User: The site on this actinomycete cytidine deaminase mixes exposed loop backbone, nonpolar side chains and acidic residues. How can a nanobody cover the greasy parts while satisfying the polar ones?

Target: MTHVHDGGARPGEGTGPGGPAAGPAVDWDALRAAARDIMTRAYAPYSGFPVGAAAIADDGRVLVGCNVENAAYGVTLCAECSLVSALVGSGGGRLVAFACVDRNGETLMPCGRCRQLLWEHGGPDLLVDTVRGIKTMRDVLPDAFGPEDLEERP

Starting nanobody: QVQLVESGGGLVQAGGSLRLSCAASGRTFSDYDMGWFRQAPGKEREFVAAILRGALLFYYADSVKGRFTISRDNAKNTVYLQMNSLKPEDTAVYYCAANEGARGKPTNQGRYDYWGQGTQVTVSS

A model of the two together, with the target as the first chain:
């Protein structure tokens, strides 16, 4: 059962200072709640560190993912991996907002590999719930390598 | 296929509040992006607010930000527009609109497949 969502129930929750008037508004508490929910299904027997992630696509779909560890640590899948797979597998599009939480339900920064994954599918304007407030992917991964760099290099 | 019926319009003094409702009939309401548009006499229809299908992403016209709030209740197949701090320039016929699945900007009226008949809002000075 979906709960009632109110875009104005949270006055003062919006883009940070200097955010453009045309940017979307996001229900961040609800997005964090989705991340906490999926986190409970994580497979993290080696670290004991379950992670949940949730994002919104440009058509409004809510996408989730949790980490799936492996005894060979280099094979571990971050929560962002299954989330990005779900985006592509459910019709594609772009990510607009992203949140990630640890076992305590507290905001967690994506690792470097996952920042690159998020950059590819959301770009510099993707909104990210960070430990320092809502930021853009440009702030989180400055000077990122992207598809444009491949096209510009003969 | 969906049919949309707006209600809640009326006459209100400037500074006042009004809540519009849009009841949707049909299946799969939760799969639709919902929007509100308005048209003042002699003017073109303009975007007011939108709430996308996941109910976590919202858009507002600059002229209404901070004053209007869009919301939806998927259990009741209804979208709402709470209008506060109303001004005479908010006077218009307000239309509810729905878009199934498509991509593109929620602010573009051409993206909406279904429209209600509208409800009149009049804000007196």
């Amino acid at each position: 059962m979906t709960h009632v969502h109110d875009g104005g129930a949270r006055p003062g929750e919006g883009t940070g200072p200097g955010g453009p008037a045309a940017g979307p508004a996001v229900d961040w508490d609800a997005l964090r709640a989705a991340a906490r929910d999926i986190m409970t299904r994580a497979y993290a027997p080696y670290s004991g560190f379950p992670v949940g992630a949730a994002a919104i696509a440009d058509d409004g779909r809510v996408l989730v993912g949790c980490n799936v560890e492996n005894a060979a640590y280099g094979v571990t899948l971050c929560a962002e991996c299954s989330l990005v797979s779900a985006l592509v597998g459910s019709g594609g599009g772009r990510l607009v907002a992203f949140a990630c939480v640890d076992r305590n339900g507290e905001t967690l920064m994506p690792c470097g590999r996952c920042r690159q994954l998020l950059w590819e599918h959301g770009g510099p304007d993707l909104l990210v719930d960070t430990v320092r407030g809502i930021k853009t992917m440009r702030d989180v991964l400055p000077d990122a390598f992207g598809p444009e760099d491949l096209e510009e290099r003969p | 296929q969906v049919q949309l019926v707006e209600s809640g319009g009326g006459l209100v003094q400037a500074g006042g509040s009004l809540r519009l409702s849009c009841a949707a009939s049909g299946r799969t309401f939760s799969d639709y992006d919902m929007g509100w548009f308005r048209q003042a006499p002699g003017k073109e229809r303009e975007f007011v607010a939108a709430i996308l299908r996941g109910a976590l992403l919202f858009y507002y016209a600059d002229s209404v930000k901070g004053r209007f709030t869009i919301s939806r209740d998927n259990a009741k197949n209804t979208v709402y527009l709470q209008m506060n701090s109303l001004k005479p320039e908010d006077t218009a016929v307000y239309y509810c609109a729905a878009n199934e699945g498509a991509r593109g900007k929620p602010t573009n009226q051409g993206r909406y497949d279904y429209w209600g008949q509208g409800t009149q809002v009049t804000v007196s000075s």

Model: It starts out leaning mainly on its CDR2 loop. All structures and rankings here are computed, and none reflects a measured affinity. Numbering is sequential along each chain, and every swap is in the binder.

User: What about lysine in place of Leu56, with arginine in place of Ala102 in CDR3?

Model: Leu56 nestles among target Ala30, Leu31, Ile56 and Val62, its backbone hydrogen-bonded to Asp27; Ala102 grazes target Asp59. The variant ranks far lower, with no reliable pose. Burying lysine's charge could be costly.

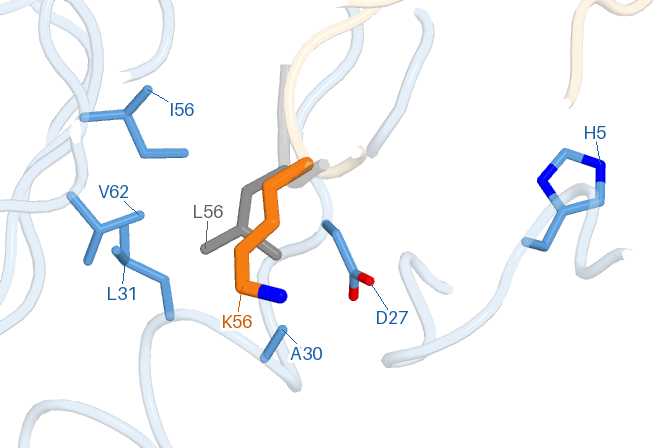
Lysine in place of Leu56 near target Leu31, Ile56 and Val62, with old side chains gray, new ones orange and target residues blue. In every panel, a dashed line is a polar contact in that particular model; some don't hold up in repeat predictions, and the text doesn't count them.

User: Proline in place of Asp33 in CDR1, phenylalanine in place of Leu57 and tyrosine in place of Phe58?

Model: Asp33 brushes target Asp59, Leu57 meets target Pro24, Ile56 and Val96, and Phe58 lies along target Ala25 to Asp27. The calculation strongly disfavors this combination and cannot place it securely. Crowding is one possible cause.

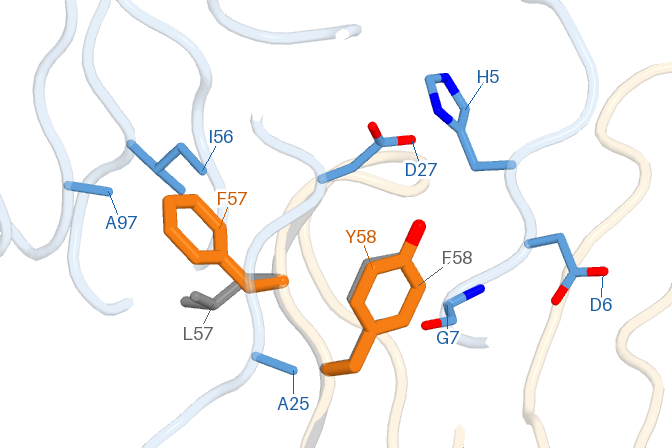
Phenylalanine in place of Leu57 and tyrosine in place of Phe58, overlaid on the earlier pose near target Ala25, Asp27 and Ile56.

User: Valine in place of Leu56, again with tyrosine in place of Phe58?

Model: Both original residues form backbone hydrogen bonds, to target Asp27 and Ala25 respectively. The pair is predicted to destabilize the complex greatly, leaving the pose uncertain. Valine may underfill the nonpolar patch, or tyrosine's hydroxyl may fit poorly.

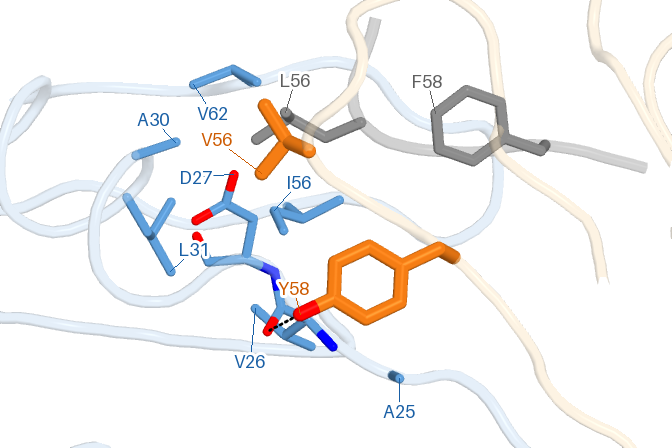
Valine in place of Leu56 and tyrosine in place of Phe58, near target Ala25, Asp27 and Leu31.

User: Isoleucine in place of Arg53 and glycine in place of Ala55?

Model: Arg53 touches target Gly60 and hydrogen-bonds to the Asp59 backbone; Ala55's backbone bonds to target His5. The ranking is essentially unchanged, so the start remains the working design. Isoleucine still touches Gly60, while both bonds disappear, suggesting they are dispensable here.

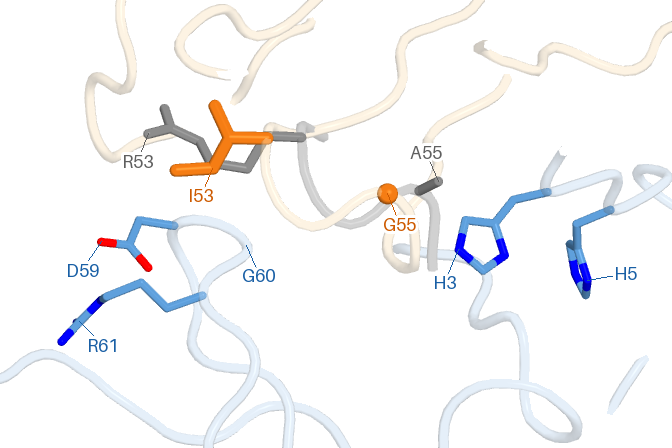
Isoleucine in place of Arg53 and glycine in place of Ala55, near target His5, Asp59 and Gly60.

User: Tyrosine in place of Asp33 and tryptophan in place of Arg53?

Model: Both original residues border target Asp59. This variant ranks much lower and has no dependable binding mode. Two large rings may overcrowd that turn.

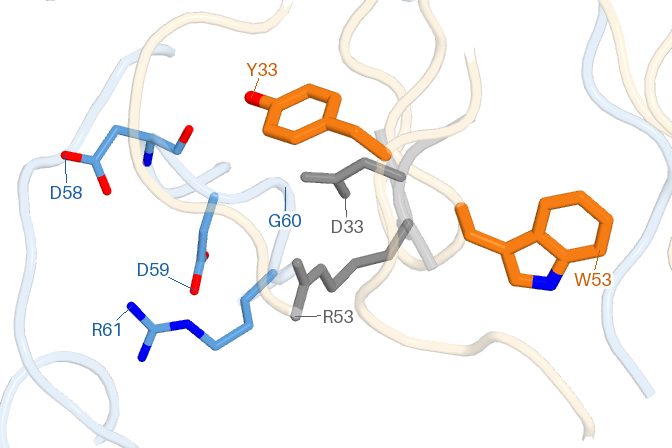
Tyrosine in place of Asp33 and tryptophan in place of Arg53, overlaid on the earlier pose near target Asp58 to Arg61.

User: Phenylalanine in place of both Leu52 and Leu56, plus tryptophan in place of Tyr59?

Model: Leu52 rests against target Asp59 and Gly60, Leu56 fills the nonpolar patch, and Tyr59 touches target Pro24. The set is heavily disfavored, with its placement unresolved. Each swap adds bulk, perhaps more than fits.

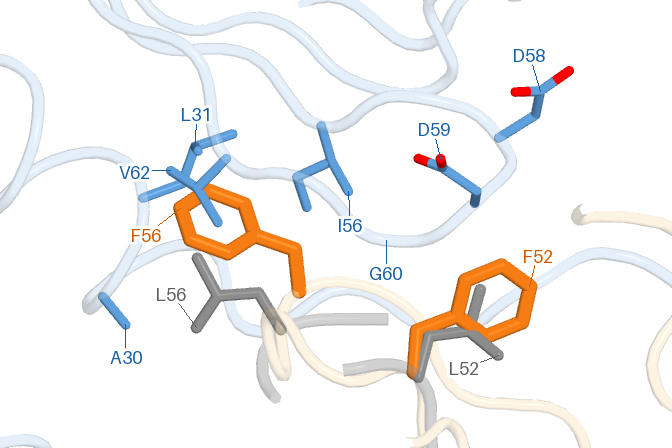
Phenylalanine in place of Leu52 and Leu56, overlaid on the earlier pose near target Leu31, Asp59 and Val62.

User: Tyrosine in place of Arg53, with phenylalanine in place of Leu56?

Model: Arg53 lies against target Gly60, and Leu56 against target Ile56 and Val62. A large destabilization is predicted, and no trustworthy pose emerges. Rigid rings may fit these surfaces poorly.

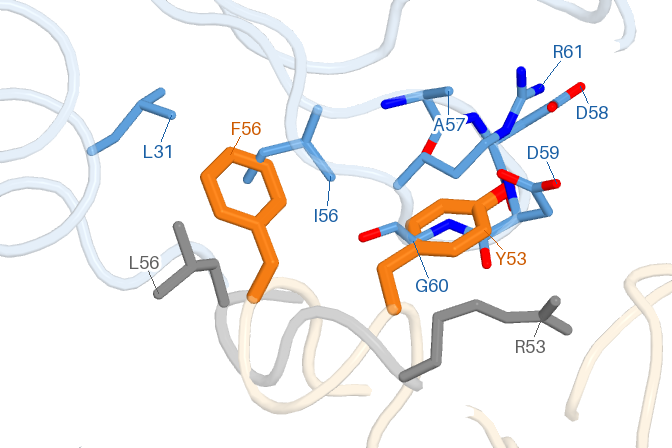
Tyrosine in place of Arg53 and phenylalanine in place of Leu56, overlaid on the earlier pose near target Ile56 and Gly60.

User: Asparagine in place of Asp33 and methionine in place of Asn99?

Model: Asp33 skims target Asp59; Asn99 has no lasting target contact. The calculation favors this variant, which becomes the working design. Asn33 hydrogen-bonds to the Asp59 backbone, and binder Arg53 trades its own bond there for a salt bridge with Asp59, also approaching the like-charged target Arg61. Exchanging an acid for a similarly sized amide plausibly eases repulsion, though Met99, still without steady contact, could contribute indirectly.

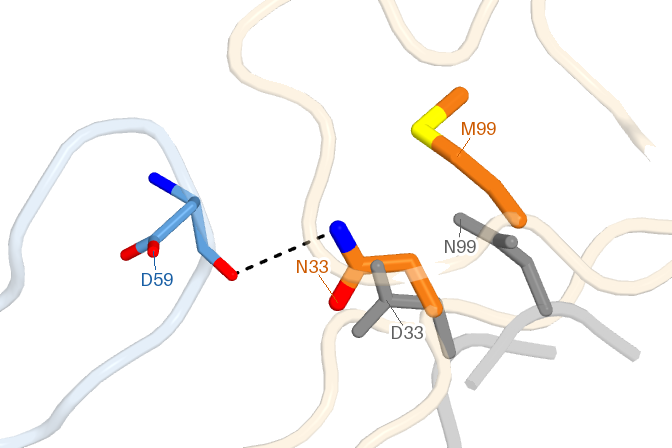
Asparagine in place of Asp33 and methionine in place of Asn99, with target Asp59.

User: Glycine in place of Arg53 and alanine in place of Gly101?

Model: Arg53 makes that salt bridge and touches target Gly60 and Arg61; Gly101 grazes Asp59. The result falls far below the working design. The pose shifts, Gly53 hardly reaches the target, binder Gly54 loses its backbone bond to target Gly60, and binder Leu56 leaves target Leu31. Since isoleucine was tolerated earlier, losing side-chain support may matter more than losing charge, although Ala101 could share responsibility.

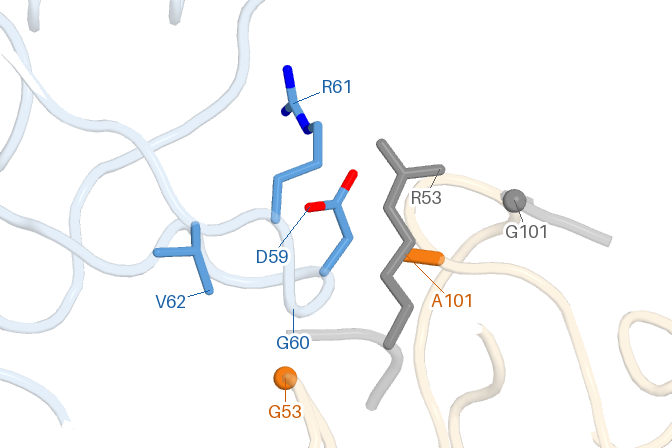
Glycine in place of Arg53 and alanine in place of Gly101, near target Asp59 to Val62.

User: Phenylalanine in place of Asn33, histidine in place of Phe58 and asparagine in place of Gly101?

Model: Asn33 bonds to target Asp59, which Gly101 brushes, and Phe58 covers target Ala25 and Asp27. These swaps are strongly disfavored and yield no credible pose. Phenylalanine cannot replace asparagine's hydrogen bond, and histidine may be too polar for position 58.

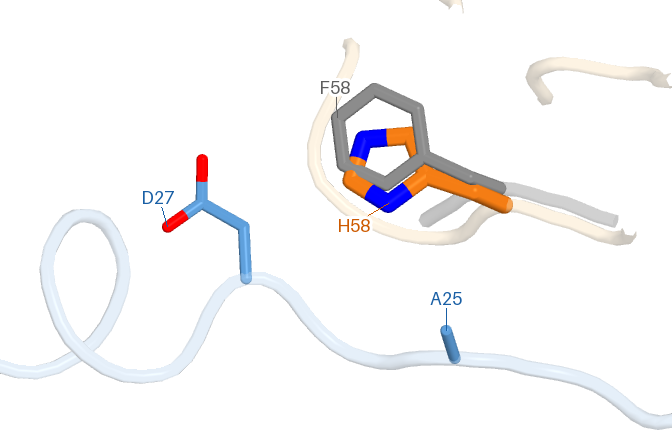
Histidine in place of Phe58, beside target Ala25 and Asp27.

User: Serine in place of Gly54, threonine in place of Arg103 and isoleucine in place of Thr107?

Model: Gly54 pairs backbone to backbone with target Gly60, Arg103 has no steady contact, and Thr107 grazes target Ala22. The variant ranks lower. In a shifted pose, Ser54 bonds to the Gly60 backbone without the original pairing, Thr103 stays uninvolved, and Ile107 skims target Ala21. Glycine may suit this close approach better.

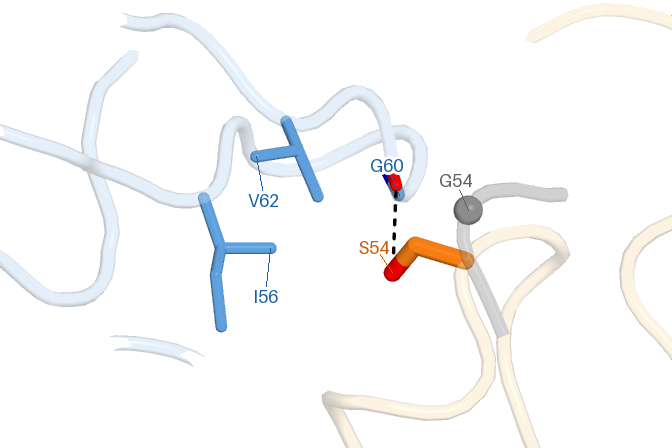
Serine in place of Gly54, near target Ile56, Gly60 and Val62.

User: Serine in place of Leu57, threonine in place of Tyr59 and phenylalanine in place of Gly101?

Model: Leu57 contacts target Pro24, Ile56 and Val96; Tyr59 covers target Gly23 and Pro24; Gly101 borders target Asp59. The ranking drops sharply, with no settled pose. Smaller polar residues probably sacrifice nonpolar contact.

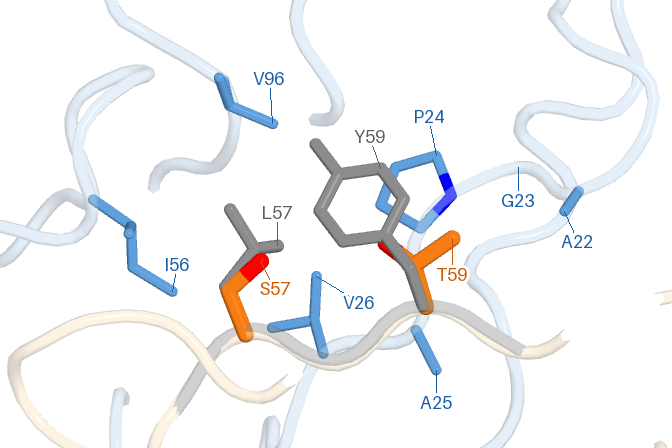
Serine in place of Leu57 and threonine in place of Tyr59, overlaid on the earlier pose near target Pro24, Ile56 and Val96.

User: Serine in place of Gly54, lysine in place of Leu57 and methionine in place of Tyr59?

Model: Gly54 bonds to target Gly60, while Leu57 and Tyr59 share target Pro24. Together the swaps are predicted to destabilize the complex severely, and its geometry is uncertain. Lysine's charge seems ill suited to leucine's greasy surroundings.

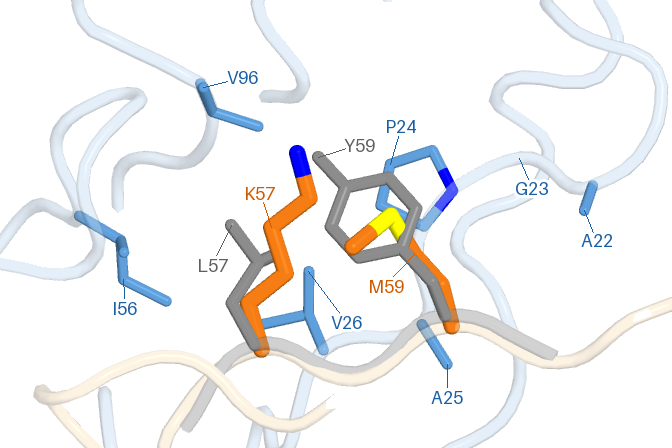
Lysine in place of Leu57 and methionine in place of Tyr59, overlaid on the earlier pose near target Pro24, Ile56 and Val96.

User: Tryptophan in place of both Leu56 and Tyr59, with tyrosine in place of Arg103?

Model: Leu56 occupies the patch around target Leu31, Tyr59 meets target Pro24, and Arg103 lacks a steady partner. This ranks far lower, without a convincing pose. Tryptophan may be too large at either position.

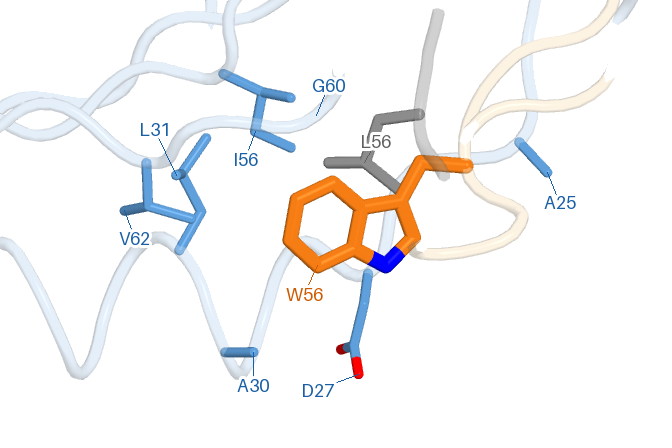
Tryptophan in place of Leu56, near target Ala30, Leu31, Ile56 and Val62.

User: Histidine in place of Asn33, methionine in place of Phe58 and leucine in place of Gly104?

Model: Asn33 bonds to target Asp59, Phe58 pairs with the target's Ala25 backbone, and Gly104 makes no steady contact. The variant ranks higher and becomes the working design. The pose shifts: His33 rests against Asp59, Met58 keeps phenylalanine's contacts, and Leu104 reaches target Asp58 and Asp59. Binder Arg53 regains its bond to the Asp59 backbone, while binder Tyr59 leaves target Gly23. Fuller coverage of the acidic turn may explain the gain, but no swap is isolated.

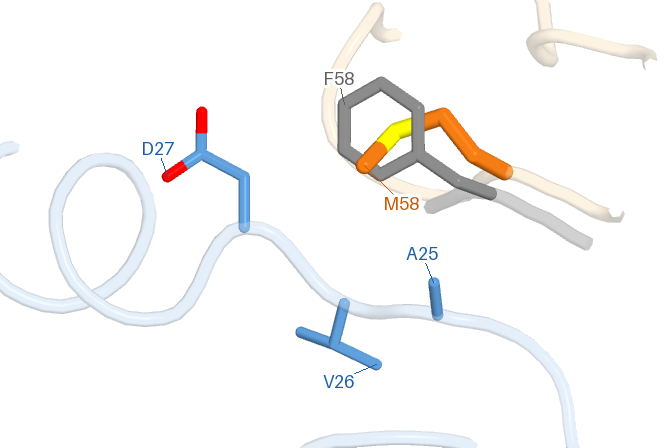
Methionine in place of Phe58, beside target Ala25, Val26 and Asp27.

User: Phenylalanine in place of Leu52 and threonine in place of Leu56?

Model: Leu52 lies against target Asp59 and Gly60, and Leu56 against the nonpolar patch. The calculation strongly disfavors the pair and finds no reliable arrangement. Threonine may be too short and polar, or phenylalanine too bulky.

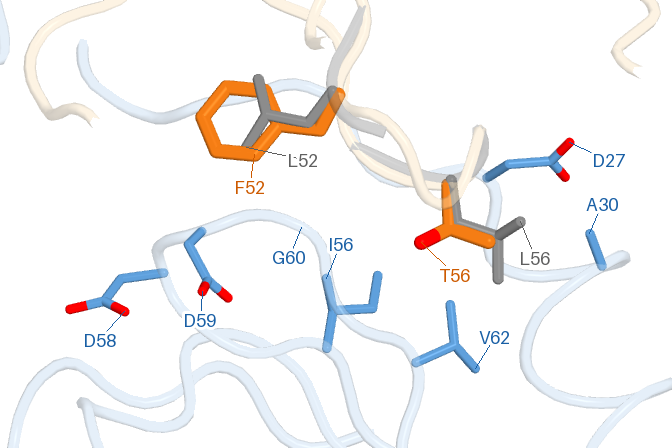
Phenylalanine in place of Leu52 and threonine in place of Leu56, overlaid on the earlier pose near target Ile56, Asp59 and Val62.

User: Which design comes out best, and what does this target want?

Model: The one with His33, Met58, Met99 and Leu104, which ranks far above the start and has a confidently predicted interface.

Final nanobody: QVQLVESGGGLVQAGGSLRLSCAASGRTFSDYHMGWFRQAPGKEREFVAAILRGALLMYYADSVKGRFTISRDNAKNTVYLQMNSLKPEDTAVYYCAAMEGARLKPTNQGRYDYWGQGTQVTVSS

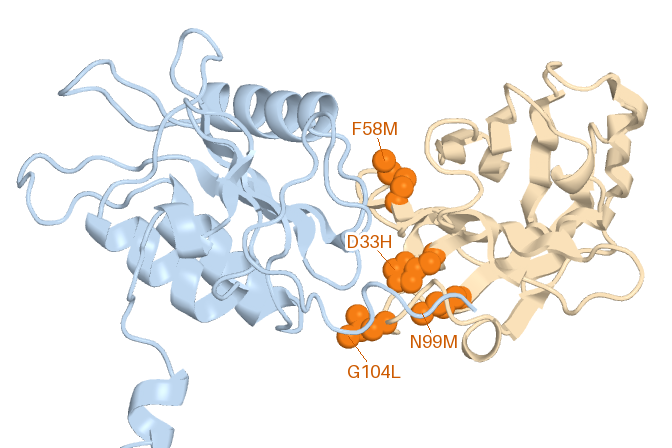
The final complex, target pale blue and binder pale orange, with side chains that differ from the start as orange spheres.

The predictions favor a CDR2 whose Gly54, Leu56 and Met58 pair with the target backbone at Gly60, Asp27 and Ala25. Binder Leu56 and Leu57 cover the nonpolar surface around target Ile56, and Tyr59 covers target Pro24. Around the target's acidic Asp58 and Asp59, they favor leucine at binder positions 52 and 104, asparagine or histidine at 33, and arginine at 53, where isoleucine also seems tolerable.

Since swaps always come in groups, the warnings are inferences: avoid charged, aromatic or shorter replacements for Leu56 and Leu57, large rings at binder positions 52 and 53, glycine at 53, and a side chain at 54.